Mutating a nanobody against glutamate racemase

The target is glutamate racemase from Shewanella pealeana.

Target sequence: MFGPILIFDSGIGGLSIFDEIRKVLPDQDCCYLFDNARLPYGELEESVLIKGCVELICEQALKIDASLVVVACNSASTLVLPGLRERLSIPIVGVVPAIKPAAKLSIARHIGLLATPGTIKRSYTRELIEQFADGCKVELFGSSELVMLAEAKLAGESVDLIKLRAQLEPIRQSKLDTLVLGCTHFPIIASEMQQILGNGVKLLDSGVAIAQRVVFLLNEFSLDKVVDNRTKNLTAIYTTAEISAGLTTRLAEKGFTKIVSRSSANLG

Starting nanobody, numbered sequentially along the chain: EVQLVESGGGVVQPGGSLRLSCVASRIKIRIPEMAWYRQTPGNQRDWLATIDEGGSTNYADSVKGRFTVSRDNAKNTVYLQMNSLRPEDTALYYCRDIEQLYWGQGTLVTVSS

Folding the sequences together gives this model.
């Protein structure tokens, strides 16, 4: 067993990545840190996002002597990984849209990317499409509202299917056969999306690939952080003063035994 | 942690050739998809070429036919062969793992008489 994996997200979307990691490392200690005070990340100015994330993640990684950091937020990953790698010696994993596998999978040679507006606008997104989706039509769909639907679902609310259908209408009208879920929130509502989009659209996310990458990097670079940990403590840390009882229940159901607030004033 | 290190830059006359190398250090890591970029002062980094882990390549129109990307998985190395070099090819050249979000530190290529 390695020292704690620090999993970071703006909200609860990183739990989709946590779930995939638990499938391949069921006994691994994890700390789930989510900066819900600044949600949604996809609409933040880049310099504000970078400064806040790098300080928050570095402080927590050092405090827990993390073996690896996962930035489980598409909106943050492309921006913060350089700064994290300058300050931390442990492996850092980011999340990027699964454009390459989607382009290879698409029979119609027509895929979509569903992401936050910030992710859609980043030059990185265009670079992925240019380099890996040659010969494939790629449509871009931006929504912050879908992030909030996933947040509400994890807080114990039903998914508002009327609102979801409205958000998915441009995708329903497209002839795409593969939709990349370019936000870690979206797998949380994937079953509802599949129901609305029908069986002709394959939903693809990065979660399995990220979990496999985590295992690989732990074995390559984190052997000096192997510990005898007989207590499998899972800690969740949020940055608002409080979270809903529904979300607390969901975190406890996933095995989190410590669920605590962290003041965002420490972000500097 | 994974490091990418470029080499092979230098000074060459117009019409000349250079081969750049990019080594993924920290031994035993498999070379993923790799891309080459270049940057002139005051400008953004421009994509040039990409090679995937299976050897499939893609090129920017500006270098197609003059530049060739290749890989040697046994050496954890990706190469950029640059032929028919022009003064406008003068730049700092970077390798990048775009999917895992790594950059190398760059190697300088100067094309001048």
């Amino acid at each position: 067993m390695f020292g704690p994996i620090l999993i970071f997200d703006s909200g609860i979307g990183g739990l989709s990545i946590f779930d995939e990691i638990r499938k391949v490392l069921p006994d691994q200690d994890c700390c789930y840190l989510f900066d819900n005070a600044r949600l949604p990340y996809g609409e933040l100015e880049e310099s504000v996002l970078i400064k806040g994330c790098v300080e928050l993640i570095c402080e927590q990684a050092l405090k827990i002597d993390a073996s690896l950091v996962v930035v489980a937020c598409n909106s943050a990953s492309t921006l913060v990984l350089p700064g994290l790698r300058e300050r931390l010696s442990i492996p850092i994993v980011g999340v990027v849209p699964a454009i390459k596998p989607a382009a290879k999978l698409s029979i119609a040679r027509h895929i979509g990317l569903l992401a936050t507006p910030g992710t859609i606008k980043r030059s990185y997104t265009r670079e992925l499409i240019e380099q890996f989706a040659d010969g494939c039509k790629v449509e871009l769909f931006g929504s912050s509202e879908l992030v909030m639907l996933a947040e509400a679902k994890l807080a114990g609310e039903s998914v508002d299917l009327i609102k979801l259908r409205a958000q998915l209408e441009p995708i329903r009208q497209s002839k795409l056969d593969t939709l990349v879920l370019g936000c870690t929130h979206f797998p949380i509502i994937a079953s509802e999306m599949q129901q609305i989009l029908g069986n002709g659209v394959k939903l693809l996310d990065s979660g399995v690939a990220i979990a496999q990458r985590v295992v690989f990097l732990l074995n390559e670079f984190s052997l000096d952080k192997v510990v005898d940990n007989r207590t499998k403590n899972l800690t969740a840390i949020y940055t608002t003063a409080e979270i809903s009882a529904g979300l607390t229940t969901r975190l406890a159901e996933k095995g989190f035994t410590k669920i605590v607030s962290r003041s965002s004033a420490n972000l500097g | 942690e994974v490091q990418l290190v470029e080499s092979g830059g230098g000074v060459v006359q117009p019409g000349g050739s250079l081969r750049l190398s990019c080594v993924a250090s920290r031994i035993k890591i498999r070379i993923p998809e790799m891309a080459w970029y270049r940057q002139t002062p005051g400008n953004q980094r421009d994509w040039l070429a990409t090679i995937d882990e299976g050897g499939s390549t893609n090129y920017a129109d500006s270098v197609k036919g003059r530049f060739t990307v290749s890989r040697d998985n046994a050496k954890n190395t990706v190469y950029l062969q640059m032929n028919s070099l022009r003064p406008e090819d003068t730049a700092l050249y970077y390798c990048r793992d775009i999917e895992q979000l790594y950059w190398g530190q760059g190697t300088l290529v100067t094309v001048s008489s």

All structures and changes in binding described here come from prediction, not from experiment.

1. Q: What happens when Y102D replaces a tyrosine in the nanobody's CDR3?

A: The variant ranks far worse. Tyr102 lies against the target's Arg85, and with aspartate there the complex cannot be modelled reliably. An acid might seem a natural partner for arginine, but the result suggests that charge cannot replace the broad surface of the ring. The starting sequence remains the working design.

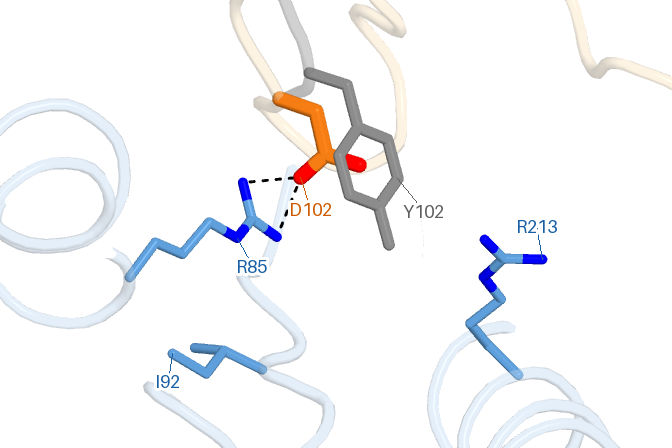
Y102D near target Arg85, Ile92 and Arg213, with the old side chain in gray, the new one in orange and target residues in blue. Only one of the repeated predictions is pictured each time, with dashes for its possible hydrogen bonds; the discussion ignores those that don't recur across predictions.

2. Q: How does the design fare with R26K in CDR1 and L101W in CDR3?

A: The pair is strongly disfavored by the calculation. Binder Arg26 rests on target Phe221, while binder Leu101 nestles among the target's Ser77, Thr78, Leu81, Val96 and Tyr124. No dependable binding mode emerges for the variant. Tryptophan may be too bulky for that pocket, but the effects of the two mutations cannot be separated. Neither is kept.

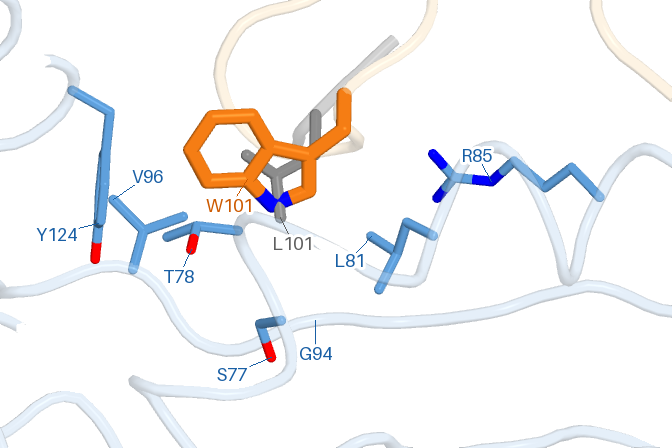
L101W among target Ser77, Thr78, Leu81, Arg85, Val96 and Tyr124.

3. Q: What comes of I27L in CDR1 together with N58K in CDR2?

A: They bring a predicted gain. Binder Ile27 only grazes target Glu220, whereas leucine settles against target Phe216. Lys58 keeps the hydrogen bonds that asparagine makes to the backbone of target Glu130 and Gln131. Elsewhere, binder Glu99 gains a salt bridge to target Lys100 and Ile98 meets target Gln131, while binder Tyr37, Trp47 and Thr50 give up some contacts. Neither mutation can take sole credit, and both enter the working design.

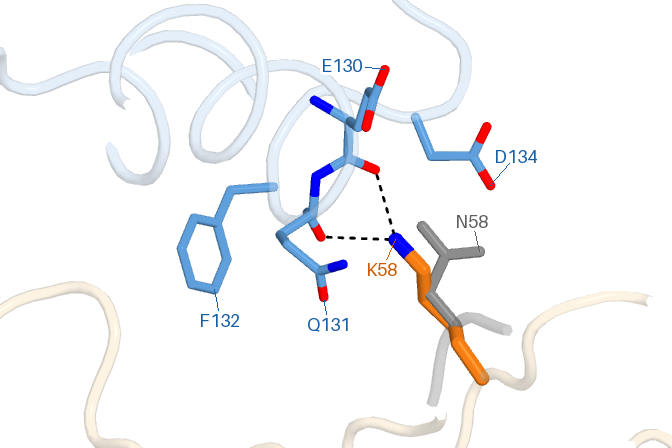
N58K beside target Glu130, Gln131, Phe132 and Asp134.

4. Q: What is the effect of L27N at the same CDR1 position?

A: The design ranks better. Leucine's contact with target Phe216 disappears, and Asn27 has no lasting contact with the target. Nearby, binder Ile29 shifts from target Phe216 to Phe221. A polar side chain may suit a position left facing solvent, though the contacts alone do not explain the gain. The working design now carries Asn27 and Lys58.

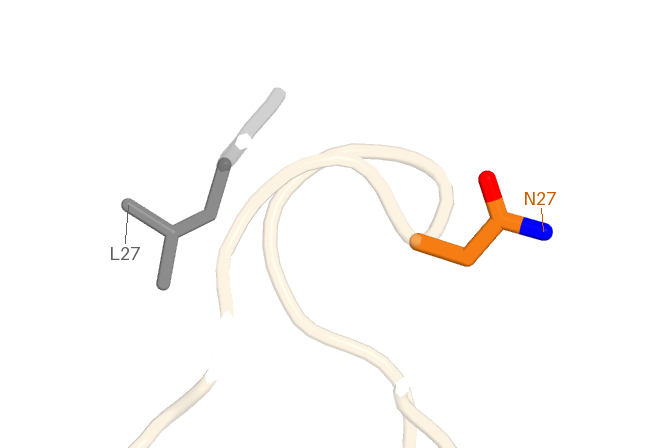
L27N, with the old binder laid onto the new pose and no target residue close enough to be drawn.

5. Q: How do E33D in CDR1 and L101V in CDR3, each a carbon shorter, affect the ranking?

A: The result is a large predicted loss. Asp33 preserves the salt bridge to target Lys100 and the contact with Phe132. Val101 still touches target Thr78 and Leu81 but no longer reaches Ser77, Val96 or Tyr124. Binder Glu1 also loses its hold on target Pro91 and Ile92, and new contacts by binder Tyr37, Thr50 and Asp52 do not compensate. An underfilled pocket is a plausible cause, although neither mutation is tested alone. Both are dropped.

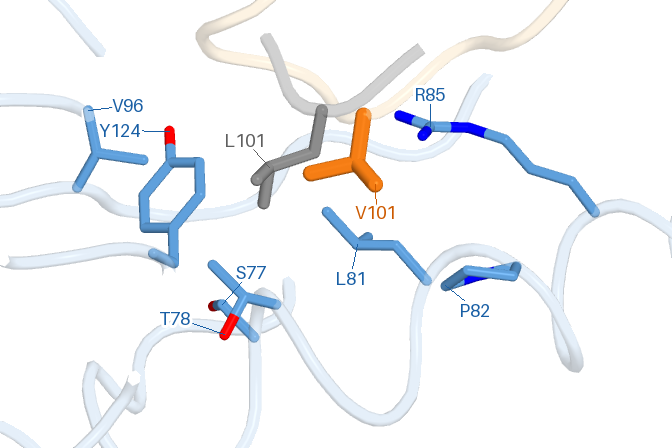
L101V with target Ser77, Thr78, Leu81, Arg85, Val96 and Tyr124.

6. Q: What follows from pairing E99Q with Y102D in CDR3?

A: This variant is predicted to bind far worse. In the working design, Glu99 forms a salt bridge with target Lys100 and touches Phe132, while Tyr102 leans on target Arg85 and hydrogen-bonds to Arg213. The mutations remove a charge and a ring, and the variant's placement becomes uncertain. Y102D alone did as much in round 1, so little can be concluded about glutamine. The working design stands.

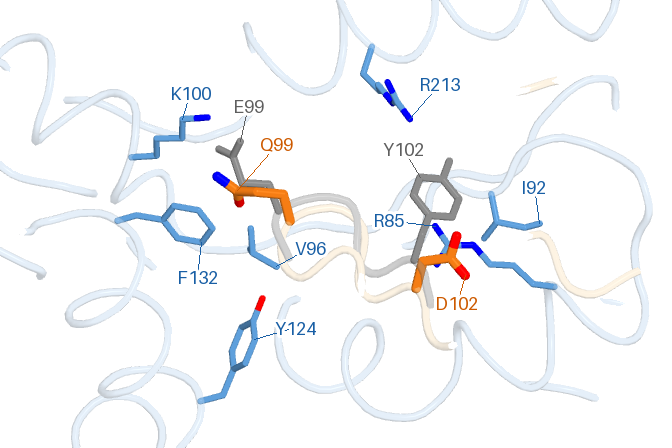
E99Q and Y102D near target Arg85, Lys100, Phe132 and Arg213.

7. Q: How does E33L, which swaps a CDR1 acid for a hydrophobic residue, compare?

A: It is computed to be unfavorable. Leucine keeps the contact with target Phe132 but loses both the salt bridge and the packing with target Lys100. Binder Ile29 and Thr50 pick up contacts elsewhere, yet the lost charge pair probably matters more. Glu33 stays.

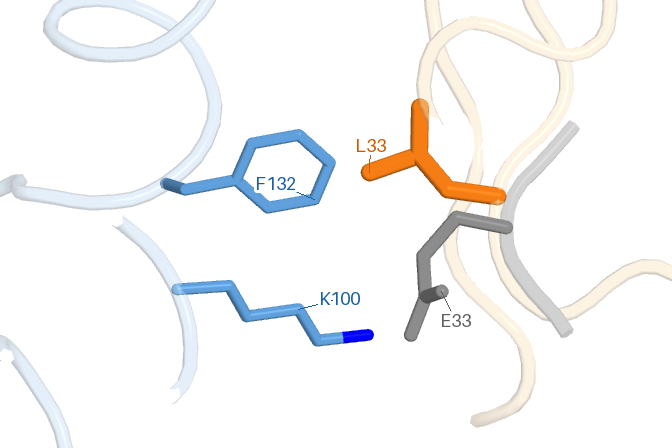
E33L beside target Lys100 and Phe132.

8. Q: What does Y102W, an exchange of aromatic residues in CDR3, do?

A: It ranks far worse. Tryptophan still lies along target Arg85, but the hydrogen bond that tyrosine makes to target Arg213 is gone. Taken with the aspartate result, this suggests that the site suits tyrosine specifically, a single ring tipped with a hydroxyl. Tyr102 is retained.

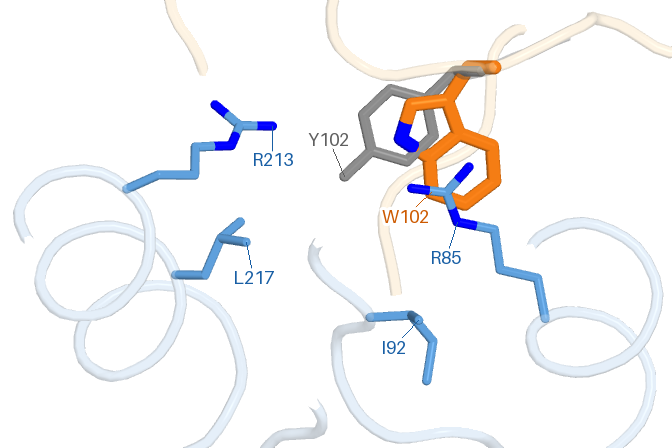
Y102W with target Arg85, Ile92, Arg213 and Leu217.

9. Q: How does L101F in CDR3 fare?

A: The calculation strongly disfavors it. Phenylalanine keeps all of leucine's partners, including the backbone hydrogen bond to target Arg85, and also reaches target Gly94 and Val95. The contacts therefore do not account for the loss. The rigid ring may crowd a pocket that leucine fits comfortably, since touching more residues need not mean fitting better. Leu101 stays.

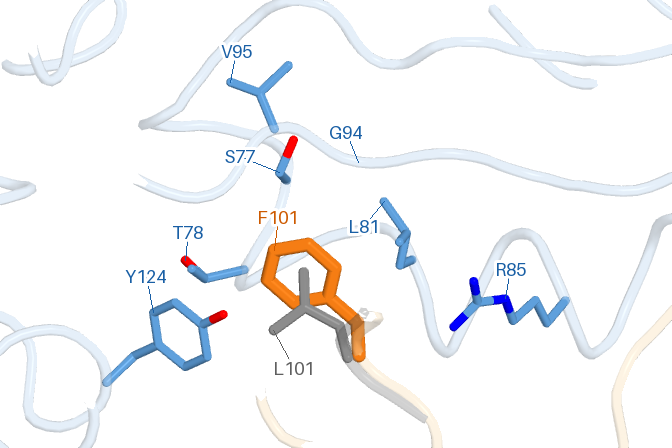
L101F among target Ser77, Thr78, Leu81, Gly94, Val95 and Tyr124.

10. Q: What results from combining E33I in CDR1 with Q100Y in CDR3?

A: The combination gives a predicted loss. Ile33 touches target Lys100 and Phe132 but cannot form a salt bridge. Tyr100 keeps the backbone hydrogen bond to target Arg85 and rests against Arg213, but lacks glutamine's hydrogen bond to that arginine. Each mutation removes a polar interaction, so either or both could be responsible. The working design is unchanged.

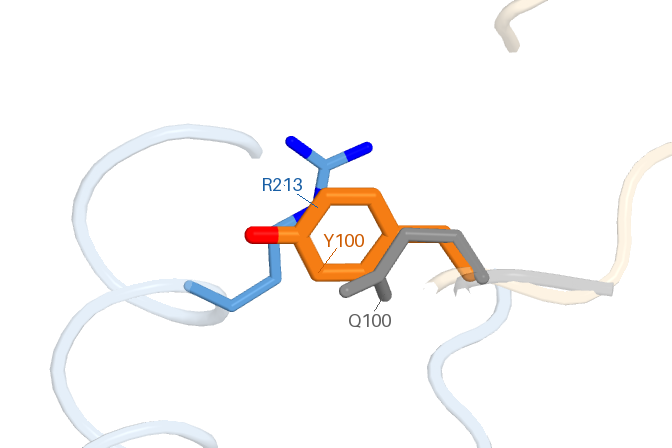
Q100Y next to target Arg213.

11. Q: What is the effect of I29V in CDR1?

A: The variant ranks worse. Valine touches target Phe221 just as isoleucine does, so no lost partner explains the result. With one carbon fewer, it may cover less of that aromatic ring. Ile29 is kept.

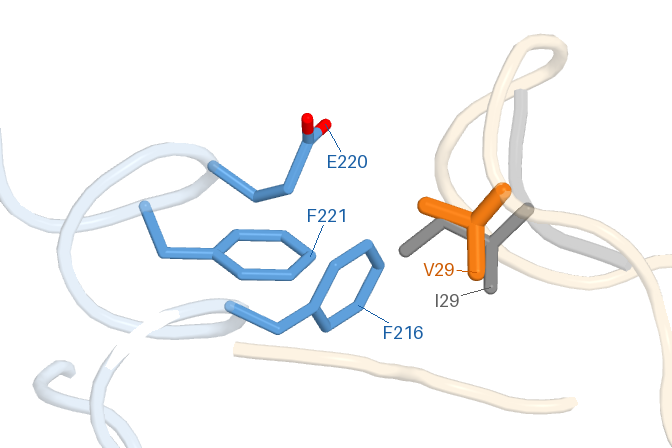
I29V near target Phe216, Glu220 and Phe221.

12. Q: How does Q100Y in CDR3 perform by itself?

A: It is predicted to bind worse. As in round 10, the hydrogen bond to target Arg213 disappears while the packing against it survives, and neighboring binder Glu99 loses touch with target Phe132. This mutation is thus unfavorable even without E33I, probably because glutamine's flexible amide accepts a hydrogen bond where the ring does not. Gln100 remains.

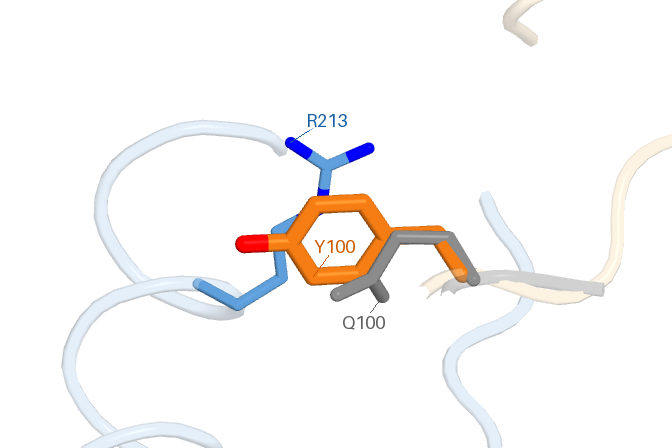
Q100Y, as a single mutation, beside target Arg213.

13. Q: What happens with L101A in CDR3?

A: A large predicted loss follows, and the model finds no trustworthy way to seat the nanobody. Alanine's methyl group presumably leaves empty most of the space that leucine fills between target Leu81, Val96 and Tyr124. The mutation is not carried forward.

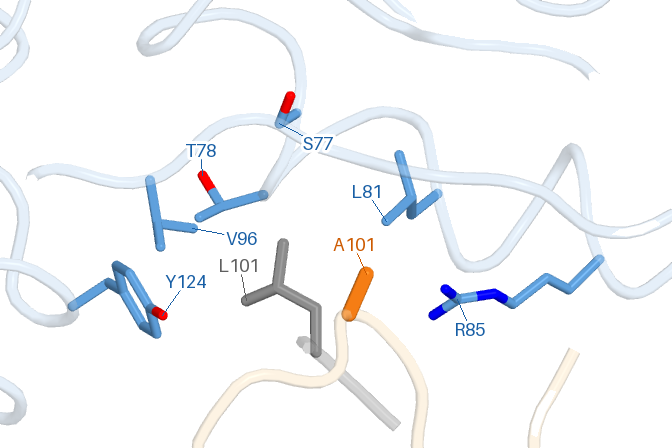
L101A, with the variant laid onto the earlier design's pose, near target Ser77, Thr78, Leu81, Val96 and Tyr124.

14. Q: What about L101S, which puts a hydroxyl at that position?

A: This is also computed to be highly unfavorable, and again the complex is poorly defined. Target Ser77 and Thr78 could in principle offer hydrogen bonds, but serine is small and would supply little of leucine's nonpolar surface. The working design keeps Leu101.

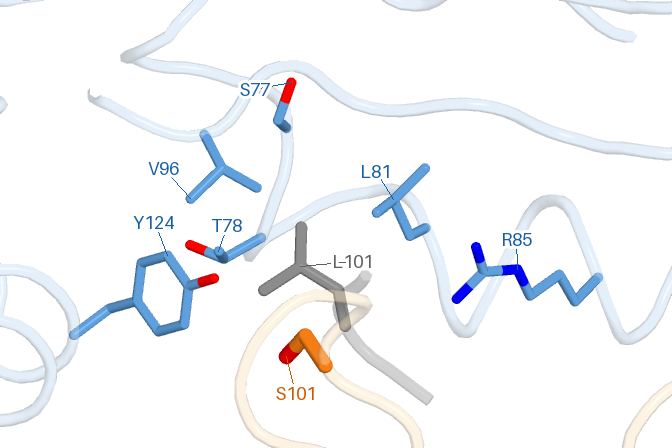
L101S with target Ser77, Thr78, Leu81, Val96 and Tyr124.

15. Q: How does I98L, a swap between isomers in CDR3, turn out?

A: It ranks far worse. Ile98 sits against target Tyr124, Gln131 and Phe132, and its backbone hydrogen-bonds to Tyr124. The leucine variant cannot be placed with confidence. Since size and hydrophobicity hardly change, shape is the likely issue: isoleucine branches next to the backbone, which may both fit this surface and steady the loop. Ile98 stays.

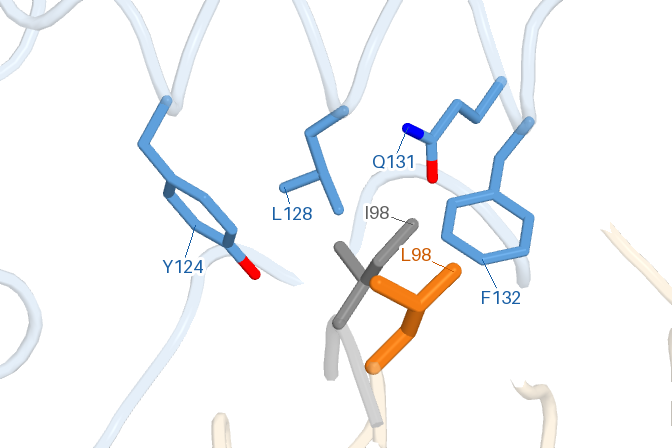
I98L among target Tyr124, Leu128, Gln131 and Phe132.

16. Q: What do I98S and E99D do together in CDR3?

A: They are strongly disfavored by the calculation, which yields no reliable arrangement of the complex. Serine gives up the branched hydrophobic group that meets target Tyr124 and Phe132, and aspartate shortens the reach toward target Lys100. Round 15 makes position 98 a suspect, but the share of each mutation is unknown. Neither is adopted.

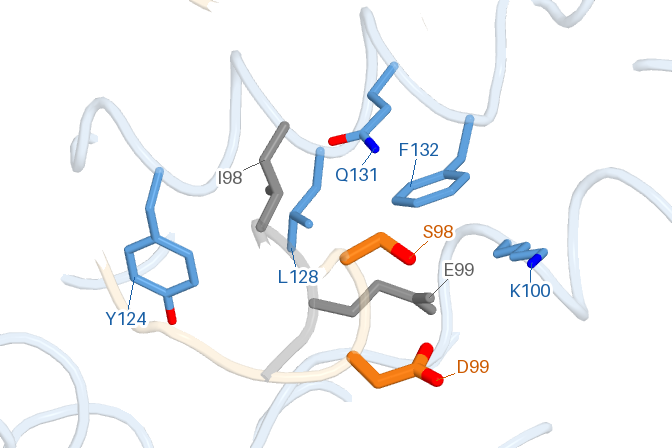
I98S and E99D near target Lys100, Tyr124, Leu128, Gln131 and Phe132.

The best design overall is the one from round 4, which differs from the start by I27N and N58K. It ranks far better than the starting nanobody, and its interface is predicted with confidence.

Final sequence: EVQLVESGGGVVQPGGSLRLSCVASRNKIRIPEMAWYRQTPGNQRDWLATIDEGGSTKYADSVKGRFTVSRDNAKNTVYLQMNSLRPEDTALYYCRDIEQLYWGQGTLVTVSS

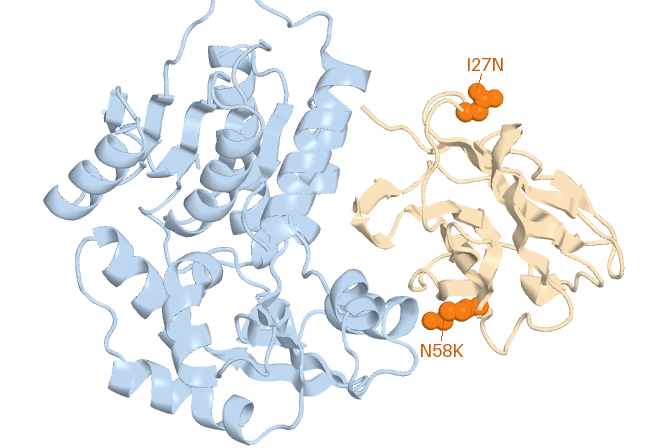
The whole final complex, with the target in pale blue, the binder in pale orange and the side chains that differ from the start as orange spheres.

What the predictions favor against this target is a closely fitted CDR3. They prefer leucine at binder position 101, in the pocket formed by target Ser77, Thr78, Leu81, Val96 and Tyr124, and isoleucine at 98, against target Tyr124, Gln131 and Phe132. They also favor binder Gln100 and Tyr102, which both contact target Arg85 and hydrogen-bond to Arg213.

Around that core, the favored design has glutamates at 33 and 99 paired with target Lys100, though the evidence is more direct for 33, and isoleucine at 29 against target Phe221. Binder position 27 does better as asparagine than as leucine, without a steady target contact. Binder Lys58 bonds to the backbone of target Glu130 and Gln131, but its benefit is never isolated. The binder's salt bridges from Glu1 to target Arg85 and from Arg96 to target Glu127 persist, untested by mutation.

The calculations argue against making binder residue 101 smaller or aromatic, reshaping 98, shortening 29, removing the charge at 33, putting tyrosine at 100, or replacing Tyr102 with aspartate or tryptophan. In this CDR3, even a conservative swap can bring a large predicted loss.